The target was N-acetylglutamate synthase.

Target sequence: MSIYDGKTFRSASNTANGEVGSETLFHYHQDGNIVWAEYSGGSIVRGTLIAVVTGEDNSLDMRYHHVNVEGELMTGRCKSRPEVLEDGRLRMHETWKWTSGDESEGESIIEQVKKEE

Starting minibinder sequence: SERAVREAEDELDEQEQQLLILVAQLKRKAEANGGKPDLKTLARINAQKAKIEKQKAILAAAEQQYQLENQ

Predicted complex (target, then binder):
Amino acid sequence: MSIYDGKTFRSASNTANGEVGSETLFHYHQDGNIVWAEYSGGSIVRGTLIAVVTGEDNSLDMRYHHVNVEGELMTGRCKSRPEVLEDGRLRMHETWKWTSGDESEGESIIEQVKKEE
Amino acid sequence: SERAVREAEDELDEQEQQLLILVAQLKRKAEANGGKPDLKTLARINAQKAKIEKQKAILAAAEQQYQLENQ
Repeated sequence: MSIYDGKTFRSASNTANGEVGSETLFHYHQDGNIVWAEYSGGSIVRGTLIAVVTGEDNSLDMRYHHVNVEGELMTGRCKSRPEVLEDGRLRMHETWKWTSGDESEGESIIEQVKKEE
Repeated sequence: SERAVREAEDELDEQEQQLLILVAQLKRKAEANGGKPDLKTLARINAQKAKIEKQKAILAAAEQQYQLENQ
């Protein structure tokens, strides 16, 4: 089964060397232990990620790439760990590293957006 | 119907996965607090267990309705 399938996430924070910001939306999909998503907004024209579930707590080991507004192709890896918020939404704690450019590391948080009732 | 059974199964699985996440949260918070469990997280775990039991009943009811539909 899938805890991520059909969920939309929004960036809540990122370190200054990252490109994902508050206007970036992620649309997640899942089939078994395979998770993937599309993301765009803010500095990101079009991005995709693919991941595998790596723990019983639904942690993810992730690879991503996107084209930014400067036309640059950016790539990286990320480990993502879920937290369940009091209202039932997911918050993902992410540690990432660029595999392009300066190969720097960073941290970010994305949170599930609320579904309309 | 078959769809009602599948939807109830999917919801149960999601609730069980959320419980596993909460258990991991409890462990992390205890490690950050000298081994002392966070009482708020414990209460959330108990509430989640109660939700899972209710969802099991919903699934059981959906399964019974599906059997009736197949008569």

All structures and binding outcomes described here were computed predictions rather than measurements.

The first trial combined D13L and Q25R in the binder's first helix, and the variant was expected to be a far weaker binder than the starting design. Asp13 had only grazed target Met1 and Ser2, whereas Gln25 had rested against target Glu83 and hydrogen-bonded to the backbone of Val84. The variant could not be placed reliably on the target. Losing Gln25 seemed the likelier cause, although the pairing left this open, and the starting design remained the incumbent.

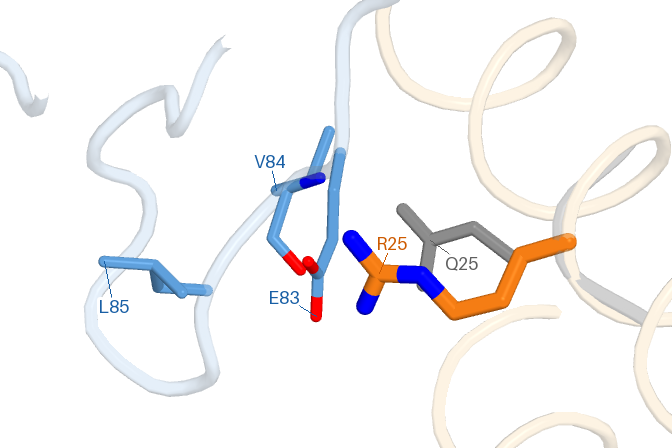
Q25R overlaid on the incumbent's pose near target Glu83, Val84 and Leu85, with the old side chain gray, the new one orange and target residues blue. Only one of the repeated predictions is pictured each time, with dashes for its possible hydrogen bonds; the description keeps to bonds found in a majority of the models.

A24I with R28D also gave a variant expected to bind far more weakly. In the incumbent, Ala24 lay against target Asp57, and Arg28 against target Arg81 despite their like charges. No dependable complex emerged. Isoleucine may have crowded Asp57, or the new carboxylate may have been repelled by this largely acidic site.

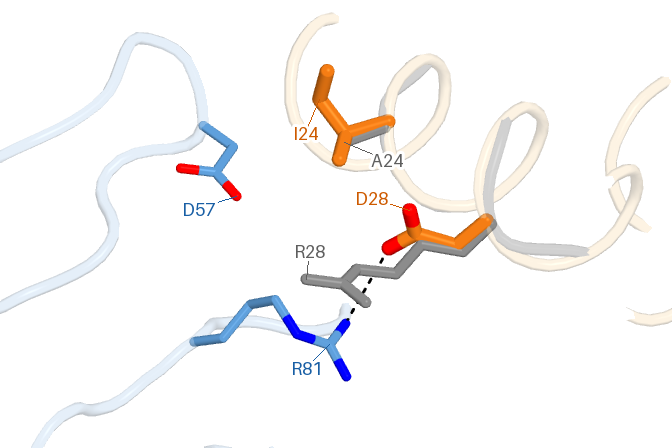
A24I and R28D beside target Asp57 and Arg81.

The next trial paired L19F with I21V, and the prediction was again a much weaker binder. Leu19 had made no consistent contact, while Ile21 had sat against target Asp57 and the strand residues Pro82, Glu83 and Val84. With both changed at once and no trustworthy pose, the loss could not be assigned to either.

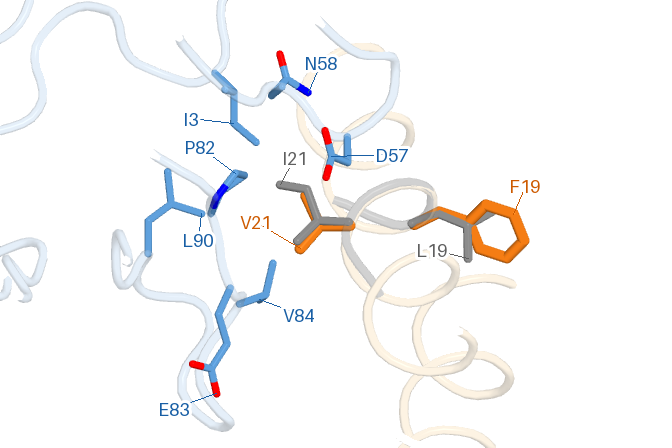
L19F and I21V overlaid on the incumbent's pose, near target Asp57, Pro82, Glu83 and Val84.

R44M, in the second helix, was expected to make a stronger binder and became the incumbent. Arg44 had hydrogen-bonded to the backbone of target Val84 and Leu85 and touched Glu86. Methionine gave up those bonds but lay against the same residues, suggesting that a flexible nonpolar chain suited this stretch. In the first helix, Gln18 exchanged its contact with target Val84 for a hydrogen bond to the Gly88 backbone, Ile21 shifted from target Asp57 to Ile3, and Leu22 reached target Val84.

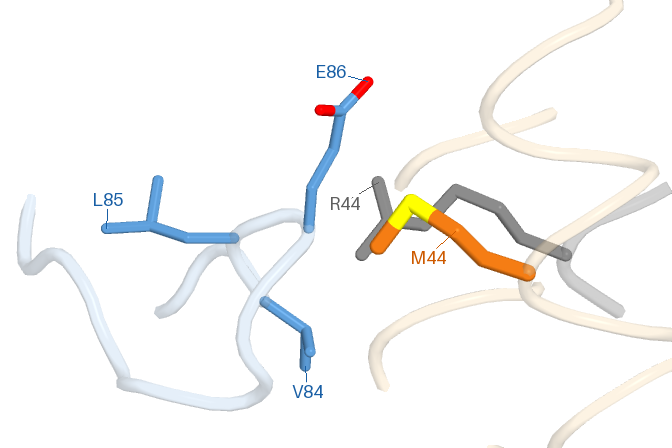
R44M beside target Val84, Leu85 and Glu86.

With L20Y and K29F added to this incumbent, binding was predicted to be far weaker, and both were dropped. Leu20 and Lys29 had only brushed target Glu56 and Glu83, respectively, and the variant had no reliable pose. Aromatic rings may have been poor neighbors for these acids, but such marginal contacts did not explain the size of the loss.

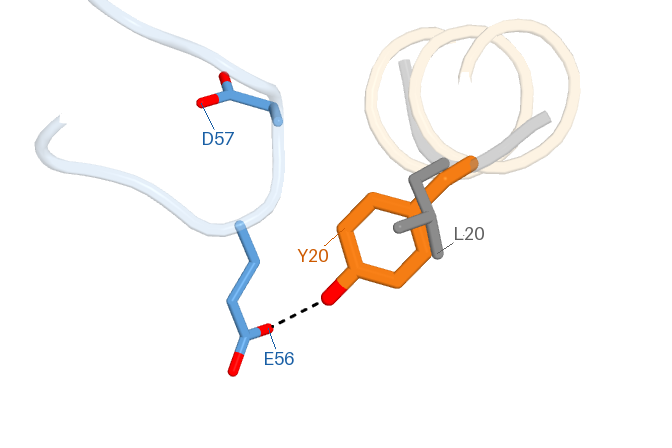
L20Y near target Glu56 and Asp57.

I21V was then tried alone; it was expected to yield a stronger binder and was carried forward. Valine, shorter by a methylene group, kept the contacts with target Pro82, Glu83 and Val84 and touched Asn58 instead of Ile3. Binder Gln18 regained target Val84, while Met44 withdrew from Val84 and Leu85. The smaller side chain apparently fitted the strand better, so the earlier loss with I21V probably reflected either L19F or the Arg44 background.

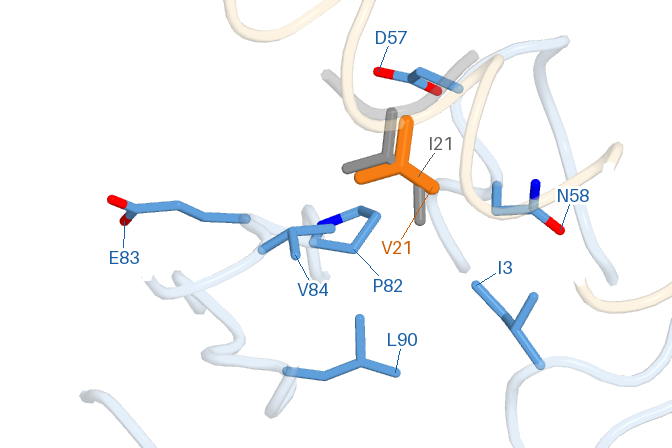
I21V among target Ile3, Asn58, Pro82, Glu83 and Val84.

M44I produced what was expected to be a weaker binder, so methionine stayed. Both residues touched target Glu86, but binder Gln18 lost its hydrogen bond to the target Gly88 backbone. The stiffer, β-branched isoleucine may have altered how the helices sat, though its own contacts offered no explanation.

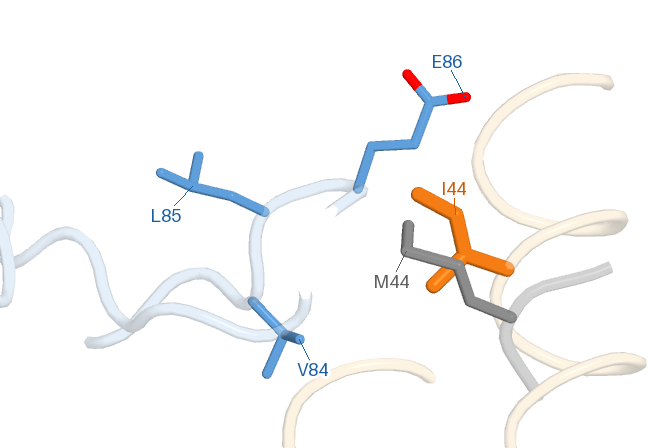
M44I beside target Val84, Leu85 and Glu86.

For K29H, the expectation was a far weaker binder. Lys29, near the end of the first helix, by now formed a salt bridge with target Glu83, and the histidine variant could not be positioned with confidence. Being shorter and mostly uncharged, histidine was probably unable to maintain that pairing.

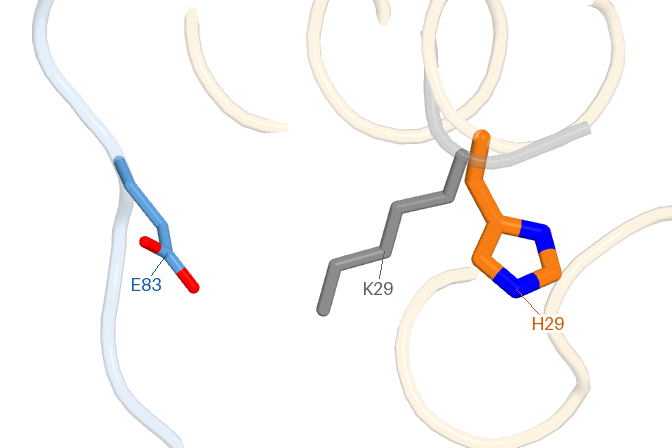
K29H overlaid on the incumbent's pose near target Glu83.

A24D was likewise predicted to weaken binding greatly. Ala24 had rested against target Asp57, and aspartate kept that contact while bringing like charges together, which made repulsion the likely cause. Elsewhere, binder Gln17 gained a contact with target Ile3, and Gln18 lost its contact with target Val84.

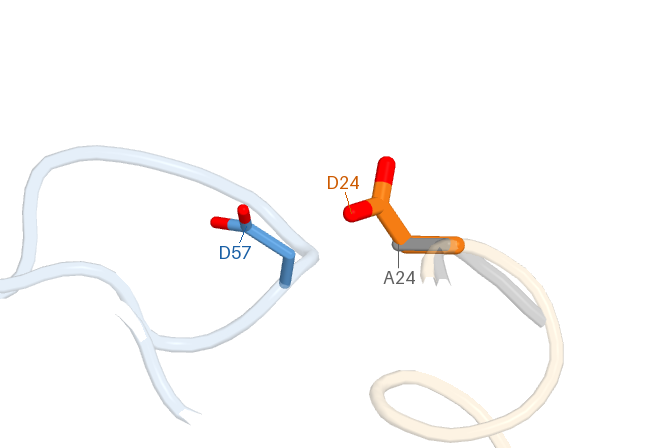
A24D beside target Asp57.

The R28E variant was expected to be a much weaker binder. Although Arg28 lay against the positive target Arg81, in this incumbent it also formed a salt bridge with target Asp57. Glutamate might have paired with Arg81, yet no reliable complex was modelled. Attraction to Asp57 may have mattered more, a reading consistent with the earlier variant containing R28D.

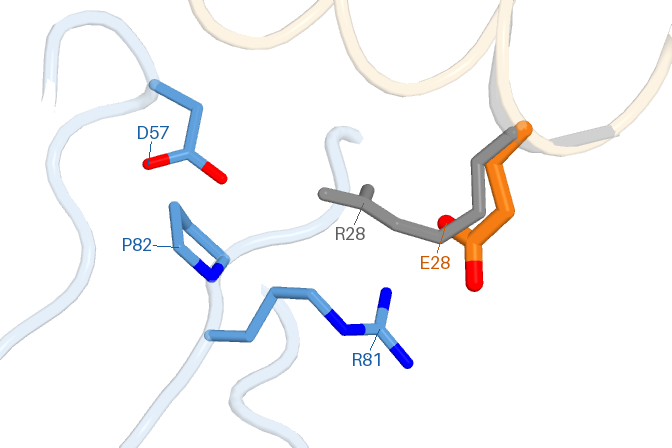
R28E overlaid on the incumbent's pose near target Asp57, Arg81 and Pro82.

Together, Q15L and Q18I were expected to make a stronger binder, and both entered the incumbent. Position 15 made no lasting target contact as either residue. Gln18 had touched target Val84 and hydrogen-bonded to the Gly88 backbone, whereas Ile18 leaned on target Ile3; binder Glu14 also gained a contact with target Ser2. Nonpolar contact with Ile3 plausibly helped, but leucine might also have stabilized the helix, and the contributions were not separated.

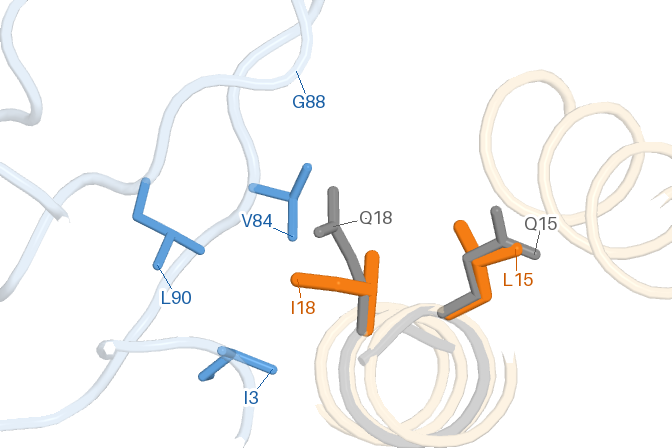
Q15L and Q18I with target Ile3, Val84, Gly88 and Leu90.

Combining V21I with L39E led to a predicted weaker binder, and neither was kept. Position 39, in the second helix, had no stable target contact before or after. Ile21 touched the same target residues as valine, but binder Glu14 lost target Ser2 and Ile3, Asp13 moved its hydrogen bond from target Ser2 to the Met1 backbone, and Gln17 gained target Ile3. The larger residue may have displaced the first helix, although L39E could not be excluded.

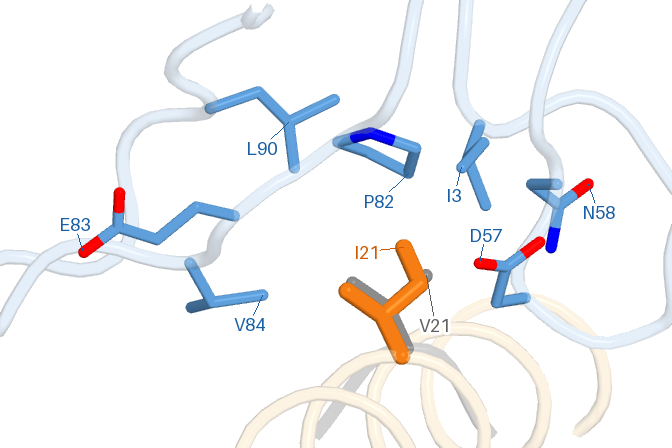
V21I among target Ile3, Asn58, Pro82, Glu83 and Val84.

A weaker binder was also expected from D13T. Asp13 had hydrogen-bonded to target Ser2, whereas threonine scarcely reached Met1. Contacts of binder Glu14 with target Ser2 and of Val21 with target Asn58 disappeared too, suggesting that the aspartate helped hold the helix against the target's N-terminal loop.

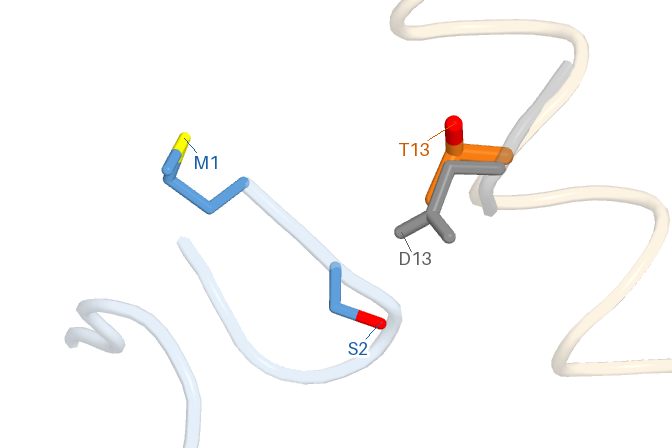
D13T near target Met1 and Ser2.

Q25R, tried on its own, was expected to give a far weaker binder. Arginine formed a salt bridge with target Glu83 but forfeited the glutamine's hydrogen bond to the Val84 backbone. Binder Glu14, Ile18 and Val21 lost contacts with target Ser2, Ile3 and Asn58, respectively, although Gln17 reached Ile3 and Met44 reached Val84. The backbone bond appeared to position the helix in a way that a favorable charge could not, which would also fit the first trial.

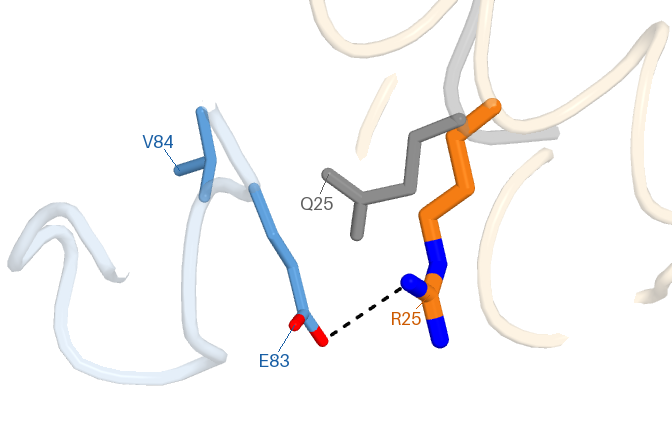
Q25R beside target Glu83 and Val84.

As a single substitution, V21I was predicted to weaken binding, and valine was retained. Isoleucine added target Asp57 to the contacts valine had made, but binder Asp13 lost its hydrogen bond to target Ser2, and Glu14 again parted from Ser2 and Ile3. Extra bulk at position 21 thus seemed sufficient, without L39E, to disturb contacts two helical turns away.

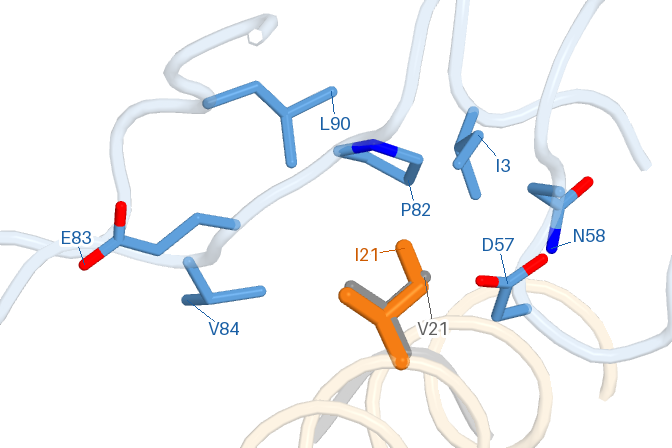
V21I with target Asp57, Asn58, Pro82, Glu83 and Val84.

The I18Y variant was expected to be a comparable binder, leaving the incumbent unchanged. Tyrosine kept the isoleucine's contact with target Ile3 and extended to Val84 and Leu90. The site appeared to have room for a ring, but the wider contact brought no clear predicted benefit.

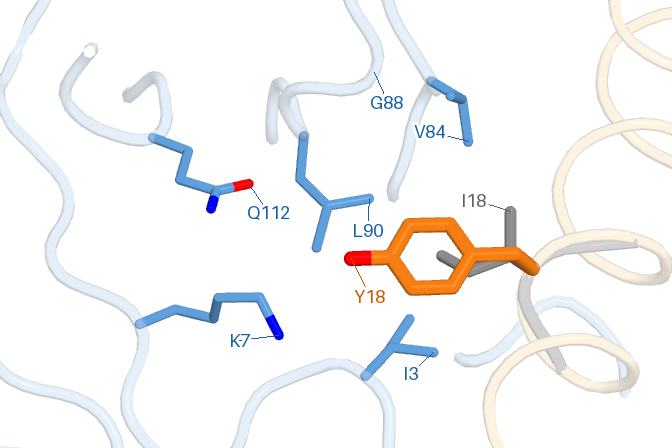
I18Y among target Ile3, Val84 and Leu90.

The best design in the series therefore carried Q15L, Q18I, I21V and R44M. It was expected to be a far stronger binder than the starting design, and its interface was modelled with confidence.

Final sequence: SERAVREAEDELDELEQILLVLVAQLKRKAEANGGKPDLKTLAMINAQKAKIEKQKAILAAAEQQYQLENQ

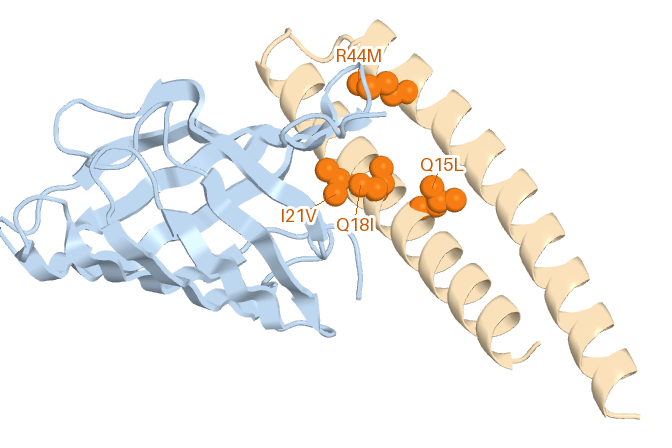
The final complex, with the target pale blue, the binder pale orange and the side chains introduced by Q15L, Q18I, I21V and R44M as orange spheres.

Overall, the predictions favored a first helix seated closely against the target strand from Pro82 to Val84. At its center they preferred valine to isoleucine at binder position 21, at least alongside Met44, with Leu22 on target Val84 and Gln25 bonded to that residue's backbone. Toward the target's N-terminus, binder Asp13 paired with Ser2, Glu14 with Lys7, and isoleucine or tyrosine at position 18 covered Ile3, while Gln17 hydrogen-bonded to target Asn58. The target's acidic residues were best met by a small Ala24 and a basic Arg28 near Asp57, by Lys29 at Glu83, and by Lys40 and a flexible Met44 at Glu86. The predictions disfavored acids at binder positions 24 and 28, threonine at 13, histidine at 29, isoleucine at 44, and trading the backbone hydrogen bond of Gln25 for a salt bridge.